Antibody swaps against a bacterial glyoxalase

The target is a bacterial glyoxalase: MTTESRFGLDRIGQIAINVKDLERATAFYRDALGMRPLFQAPRLAFFDCGGIRLMLSPPEKPEFDHPGSILYYKVDDIKAAHTALRGRGVPFEGEPHVVAQLPAHDLWMAFCRDSEGNLLALMSEVRRAA

The starting antibody Fv, numbered sequentially along each chain, is: VH: QITLKESGPTLVKPTQTLTLTCTVSGFSLTSYGVHWIRQPPGKALEWLGVILYDGIKIYNAAFMSRLTITKDNSKNQVVLTMNNMDPVDTATYYCARDDGLSVYLDYWGQGTLVTVSS VL: DIQMTQSPSSLSASVGDRVTITCKASQDVYENLAWYQQKPGKAPKLLIYDADSRFTGVPDRFSGSGYGTDFTFTISSLQPEDIATYFCQQYYNFPLTFGQGTKLEIK

Co-folded model of the target and the binder:
Amino acid sequence: MTTESRFGLDRIGQIAINVKDLERATAFYRDALGMRPLFQAPRLAFFDCGGIRLMLSPPEKPEFDHPGSILYYKVDDIKAAHTALRGRGVPFEGEPHVVAQLPAHDLWMAFCRDSEGNLLALMSEVRRAA
Amino acid sequence: QITLKESGPTLVKPTQTLTLTCTVSGFSLTSYGVHWIRQPPGKALEWLGVILYDGIKIYNAAFMSRLTITKDNSKNQVVLTMNNMDPVDTATYYCARDDGLSVYLDYWGQGTLVTVSS
Amino acid sequence: DIQMTQSPSSLSASVGDRVTITCKASQDVYENLAWYQQKPGKAPKLLIYDADSRFTGVPDRFSGSGYGTDFTFTISSLQPEDIATYFCQQYYNFPLTFGQGTKLEIK
Repeated sequence: MTTESRFGLDRIGQIAINVKDLERATAFYRDALGMRPLFQAPRLAFFDCGGIRLMLSPPEKPEFDHPGSILYYKVDDIKAAHTALRGRGVPFEGEPHVVAQLPAHDLWMAFCRDSEGNLLALMSEVRRAA
Repeated sequence: QITLKESGPTLVKPTQTLTLTCTVSGFSLTSYGVHWIRQPPGKALEWLGVILYDGIKIYNAAFMSRLTITKDNSKNQVVLTMNNMDPVDTATYYCARDDGLSVYLDYWGQGTLVTVSS
Repeated sequence: DIQMTQSPSSLSASVGDRVTITCKASQDVYENLAWYQQKPGKAPKLLIYDADSRFTGVPDRFSGSGYGTDFTFTISSLQPEDIATYFCQQYYNFPLTFGQGTKLEIK
């Protein structure tokens, strides 16, 4: 195999999530979303999401106080996950539903919001029954 | 092979500034944080501070007014500067790496004893 | 600051004995608790992280358990090379804090 130098961004190191109230958001991500805490610093909280740091922080400047990207979190059983998270107080925008039918599977999604109003989603790739 | 090695003076006079360098090998400072910890003779370990992979610095409030941690990613070096040294600061100083995700300390340097006396 | 209190401060046991050391945090640290071994004149060596996970290369006789504020470290069958001081450490909140240590000696 020839070594070819080809640069591209291919790994997410960390994701920052804008929060208005760090204490409230920390409790939501830990207790409602069930994420494992990594550590807390005076103006930051960090969670483990599949080996990626999720950093909860207030915006440093007003121009950073804007809607962020929507994170789609993979789950094995989206209906069970929806039921469990809703029971913990996570506000969903609706029921889990099929958003795409692909050759090998159906793509399911359910949208919800965190304590700060950020939109996020559950997603699952479900093989169709014969 | 992952290694960290502390270097710098072993004797410092009271009021002087201590500068220690941690030279790392086998990992990138852009992927892992490096912490400084000290151990006074016969006493418990004291965490001093960290510089995380992305450059965020967190200091122990007890030392914050006289402590600075910096790094040079390309030189594989992390530098501790501690001002206004006192005989109570006599300790073995260690640098240690975190796991890149959390902040437990998986690999440690051998340590360097710093004595503060006239 | 989260205070870490170890018990006992020192311990003497025979080869083959089961040894148990406890660590109590003054506040909830969830599972963010590590155990280190420090032999005389040496740097600490990580044994256990996340309360119950063995670090790479650590023998099976070392284990940890606990969650929240109460943690236990166990050596299932003490070996002569296990003479050391053992420290717990919380890493949930800054500053990171260590227990005062438990000195383990062989009879």

All structures and outcomes here are computed rather than measured, so read every effect on binding as a prediction.

1. What does light-chain N32→V do? The candidate ranks level with the parent sequence (the best design so far) and is not kept. Asparagine hydrogen-bonds to the backbone of target P37 and L38, whereas valine, with no polar side-chain group, just rests against P37. Either those bonds add little or the new packing makes up for them.

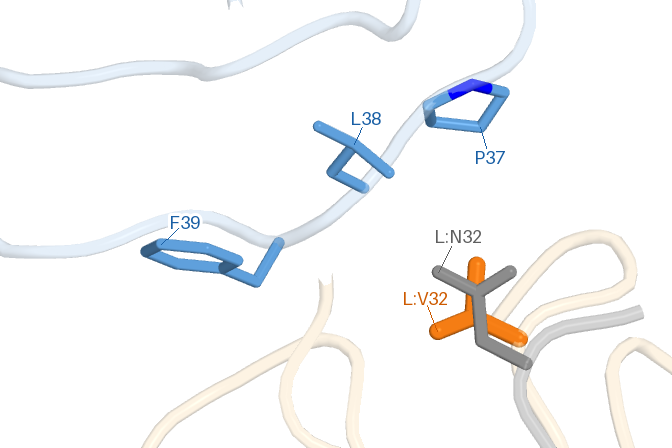
Light-chain N32→V is shown with target P37, L38 and F39, with the old side chain gray, the new one orange and target residues blue. These views use one predicted model apiece and draw its polar contacts as dashes; a bond that most other predictions lack is treated as absent in the text.

2. How does light-chain N32→P + N93→D fare? It is computed to be neutral, so the parent sequence stays. Proline gives up the same backbone bonds and only grazes target P37 and L38, while aspartate sits closer against target Q40 than asparagine does. Elsewhere, heavy-chain G100 gains a backbone hydrogen bond to target R53, and light-chain E31 stops packing against target R36. The gains and losses may cancel.

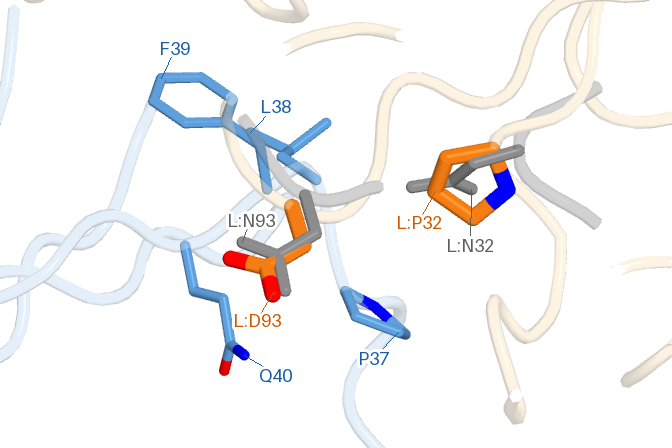
Light-chain N32→P + N93→D appears beside target P37, L38, F39 and Q40.

3. What comes of heavy-chain D54→E + L101→I? The ranking is about the same, and neither swap is carried forward. Aspartate only brushes target Q14, but the longer glutamate reaches a salt bridge with target R53. Isoleucine keeps leucine's contacts with target L38, G51 and R53, including the backbone hydrogen bond, but loses D48 and I52.

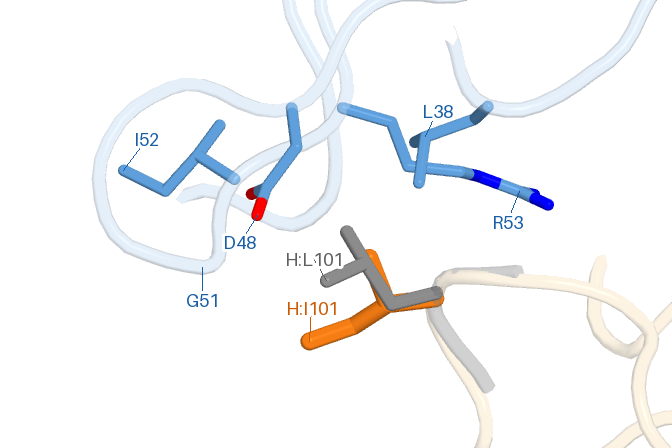
Heavy-chain L101→I is shown among target L38, D48, G51, I52 and R53.

4. Where does heavy-chain V103→E + light-chain D50→L place? It ranks far lower and is discarded. In the parent sequence, the valine lies against target F39 and the aspartate forms a salt bridge with target R36. The candidate has no reliably modelled binding position, so its contacts are unknown. Burying a charge against an aromatic ring could be costly, as could losing the salt bridge, but the two effects cannot be separated.

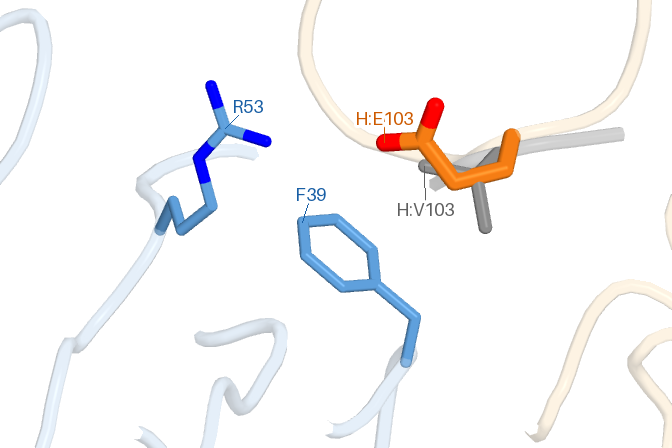
Heavy-chain V103→E is drawn with target F39 and R53.

5. What about heavy-chain L101→I alone? It is inferior by the score, and leucine stays. Contact with target D48 and I52 again disappears, while the backbone bond to target R53 survives. Isoleucine branches nearer the backbone and probably fits this patch less well. That suggests heavy-chain D54→E offsets the cost in candidate 3.

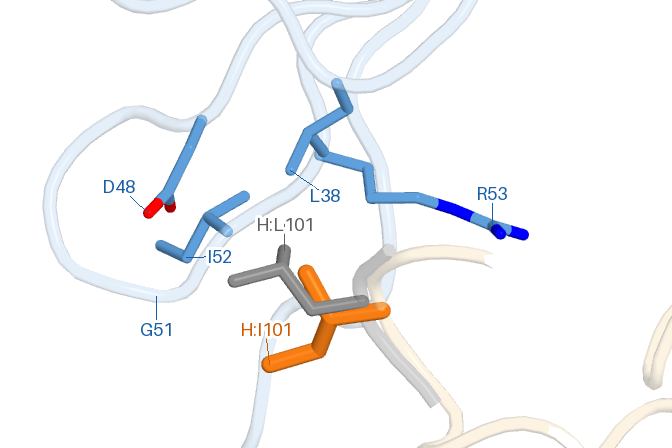
Heavy-chain L101→I appears with target L38, D48, G51, I52 and R53.

6. How does heavy-chain Y53→W + D54→E compare? It ranks higher and becomes the parent sequence. Tyrosine leans on target R53, whereas the broader tryptophan ring covers target G13 and Q14. Glutamate turns a glancing contact with target Q14 into a hydrogen bond and adds a salt bridge to target R53. A benefit from glutamate fits candidates 3 and 5, though tryptophan's share is unknown.

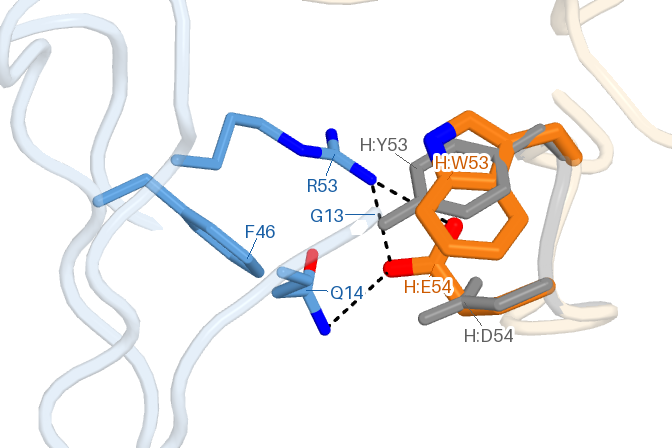
Heavy-chain Y53→W + D54→E is shown with target G13, Q14, F46 and R53.

7. What is the effect of light-chain E31→Q + D50→V? By the score it is equivalent to the parent sequence, which is retained. Both salt bridges to target R36 vanish, with glutamine still lying against the arginine and valine hardly reaching it. These charge pairs seem dispensable. That casts suspicion on heavy-chain V103→E in candidate 4, without isolating it.

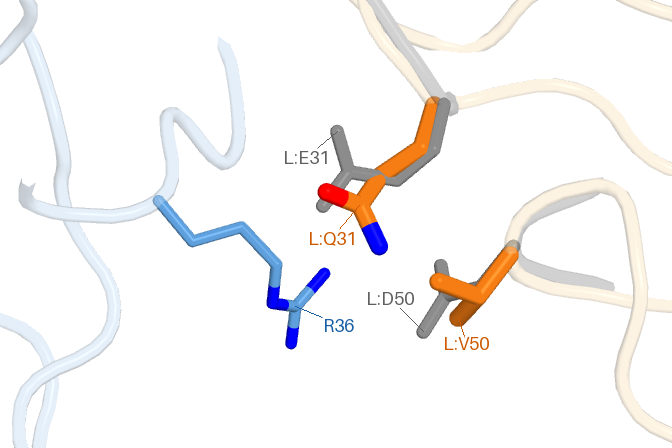
Light-chain E31→Q + D50→V is drawn beside target R36.

8. What follows from light-chain F94→L? The swap is computed to be favorable and joins the parent sequence. Leucine keeps phenylalanine's contacts with target F39 and A41, and its backbone now hydrogen-bonds to that of target Q40. Heavy-chain L52 and I58 gain packing against target F46 and A41 respectively, and light-chain N93 gains a hydrogen bond to target Q40, although light-chain Y92 loses target F39. The smaller side chain may let the surfaces settle closer.

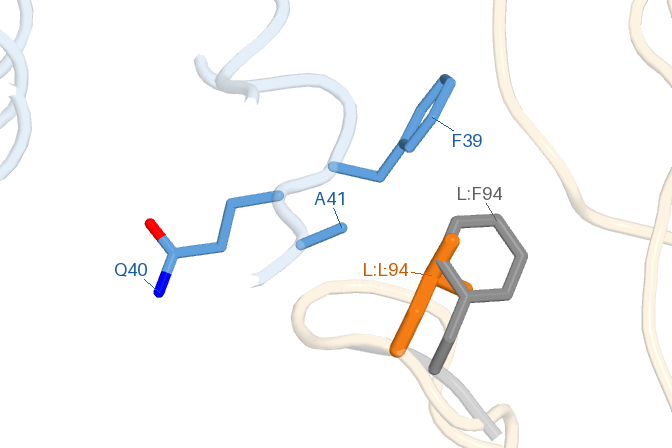
Light-chain F94→L appears with target F39, Q40 and A41.

9. How does light-chain N93→D do on its own? It ranks about even and is not adopted. Both residues lie against target Q40 and hydrogen-bond to it. They are similar in shape, and the added charge seems to matter little beside a neutral glutamine.

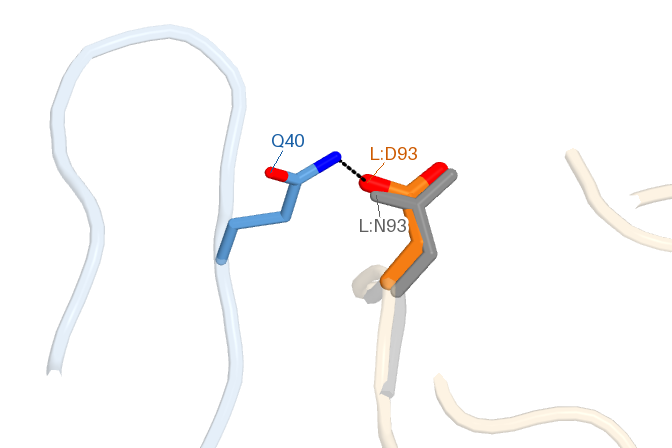
Light-chain N93→D is shown next to target Q40.

10. What happens with heavy-chain L52→D? This candidate is computed to be unfavorable and is dropped. Leucine's packing against target F39 and F46 gives way to a salt bridge with target R53, and light-chain N93 loses its hydrogen bond to target Q40. Nonpolar cover for the two rings appears to be worth more than another charge pair.

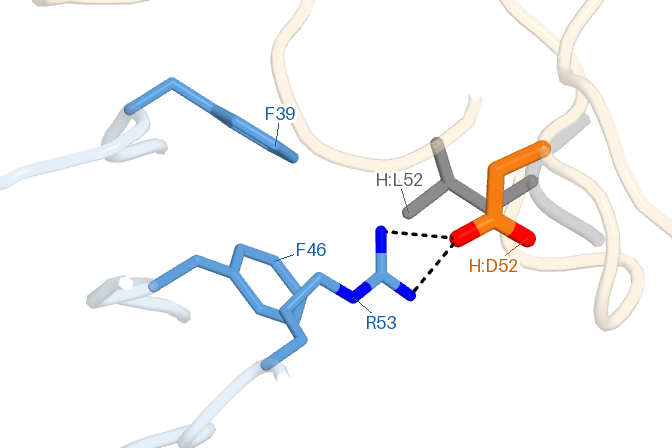
Heavy-chain L52→D is drawn with target F39, F46 and R53.

11. Where does heavy-chain G100→E land? It ranks alongside the parent sequence, so glycine stays. Either residue makes only marginal contact with target R53. Glutamate could in principle pair with that arginine, but no salt bridge forms in the model.

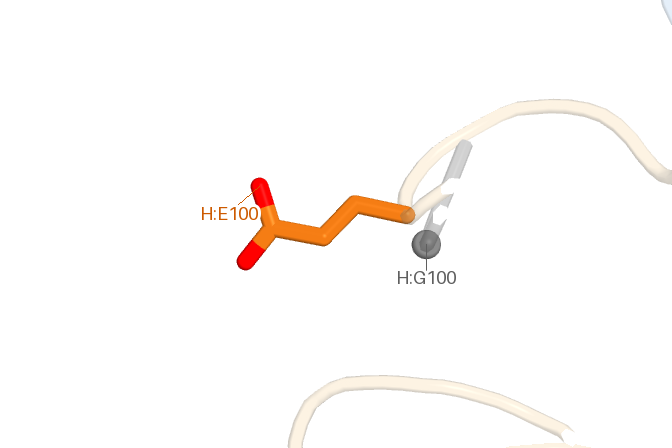
Heavy-chain G100→E is shown with no target residue near enough to draw.

12. What does light-chain Y92→Q bring? The result is comparable by the score, and tyrosine is kept. Glutamine preserves the backbone-to-backbone bond with target Q40, but loses the other hydrogen bonds to target R30 and Q40 and the packing against P37 and Q40. Heavy-chain L52 also lets go of target F46, and light-chain N93 of target Q40. The contacts do not explain why these losses cost so little.

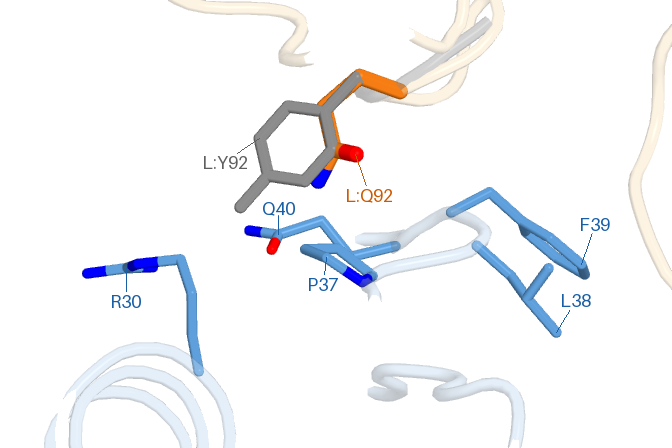
Light-chain Y92→Q appears with target R30, P37, L38, F39 and Q40.

13. How does light-chain E31→D turn out? It is computed to be neutral, leaving the parent sequence unchanged. The shorter acid still forms the salt bridge with target R36, while light-chain L94 loses contact with target A41 at no evident cost.

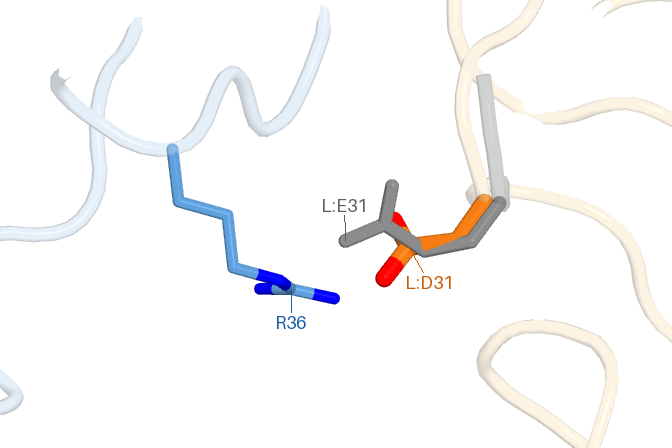
Light-chain E31→D is shown beside target R36.

14. What results from light-chain Y91→H + N93→D? The pair is superior by the score and is carried forward. Histidine, like tyrosine, only skims target L38 and F39, and aspartate keeps asparagine's contacts with target Q40. Light-chain Y92 regains target F39, while light-chain N32 loses its bond to the backbone of target L38. Since N93→D alone is neutral in candidate 9, histidine probably matters, by itself or together with aspartate, though its own contacts do not show why.

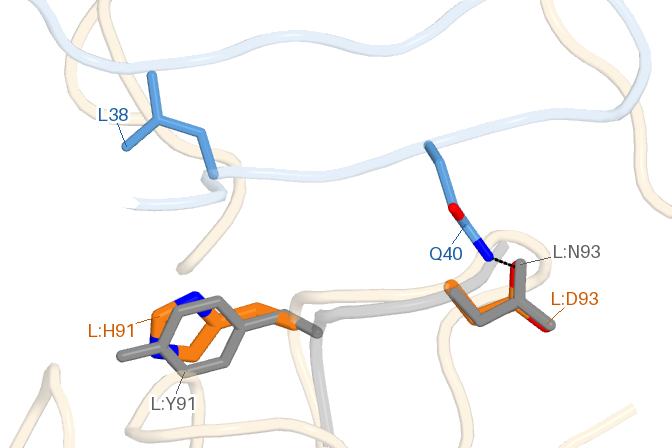
Light-chain Y91→H + N93→D is drawn with target L38 and Q40.

The best design overall is candidate 14, which ranks far higher than the start and carries heavy-chain Y53→W + D54→E and light-chain Y91→H + N93→D + F94→L: VH: QITLKESGPTLVKPTQTLTLTCTVSGFSLTSYGVHWIRQPPGKALEWLGVILWEGIKIYNAAFMSRLTITKDNSKNQVVLTMNNMDPVDTATYYCARDDGLSVYLDYWGQGTLVTVSS VL: DIQMTQSPSSLSASVGDRVTITCKASQDVYENLAWYQQKPGKAPKLLIYDADSRFTGVPDRFSGSGYGTDFTFTISSLQPEDIATYFCQQHYDLPLTFGQGTKLEIK

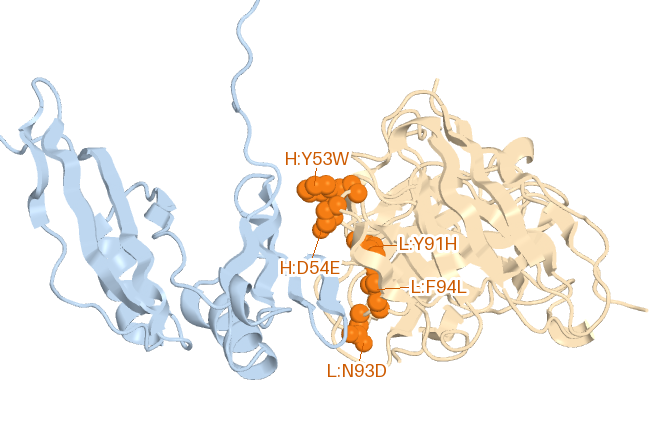
The whole final complex is shown with the target pale blue, the binder pale orange and the side chains that differ from the start as orange spheres.

The predictions favor a binder that covers the target's hydrophobic strand residues with well-fitted nonpolar side chains: heavy-chain L101 on target L38, heavy-chain L52 on target F39 and F46, and heavy-chain V103 and light-chain L94 on target F39. Beside that patch, they favor heavy-chain W53 together with E54, a broad ring and a long acid facing target Q14 and R53. Light-chain positions 92 to 94 hold target Q40, partly through backbone hydrogen bonds, with leucine preferred to phenylalanine at 94 and H91 favored in combination with D93.

Light-chain positions 31, 32, 50 and 92 tolerate several swaps without a predicted gain or loss. The changes to avoid, on these predictions, are isoleucine at heavy-chain 101, aspartate at heavy-chain 52 despite its salt bridge, and above all heavy-chain V103→E + light-chain D50→L.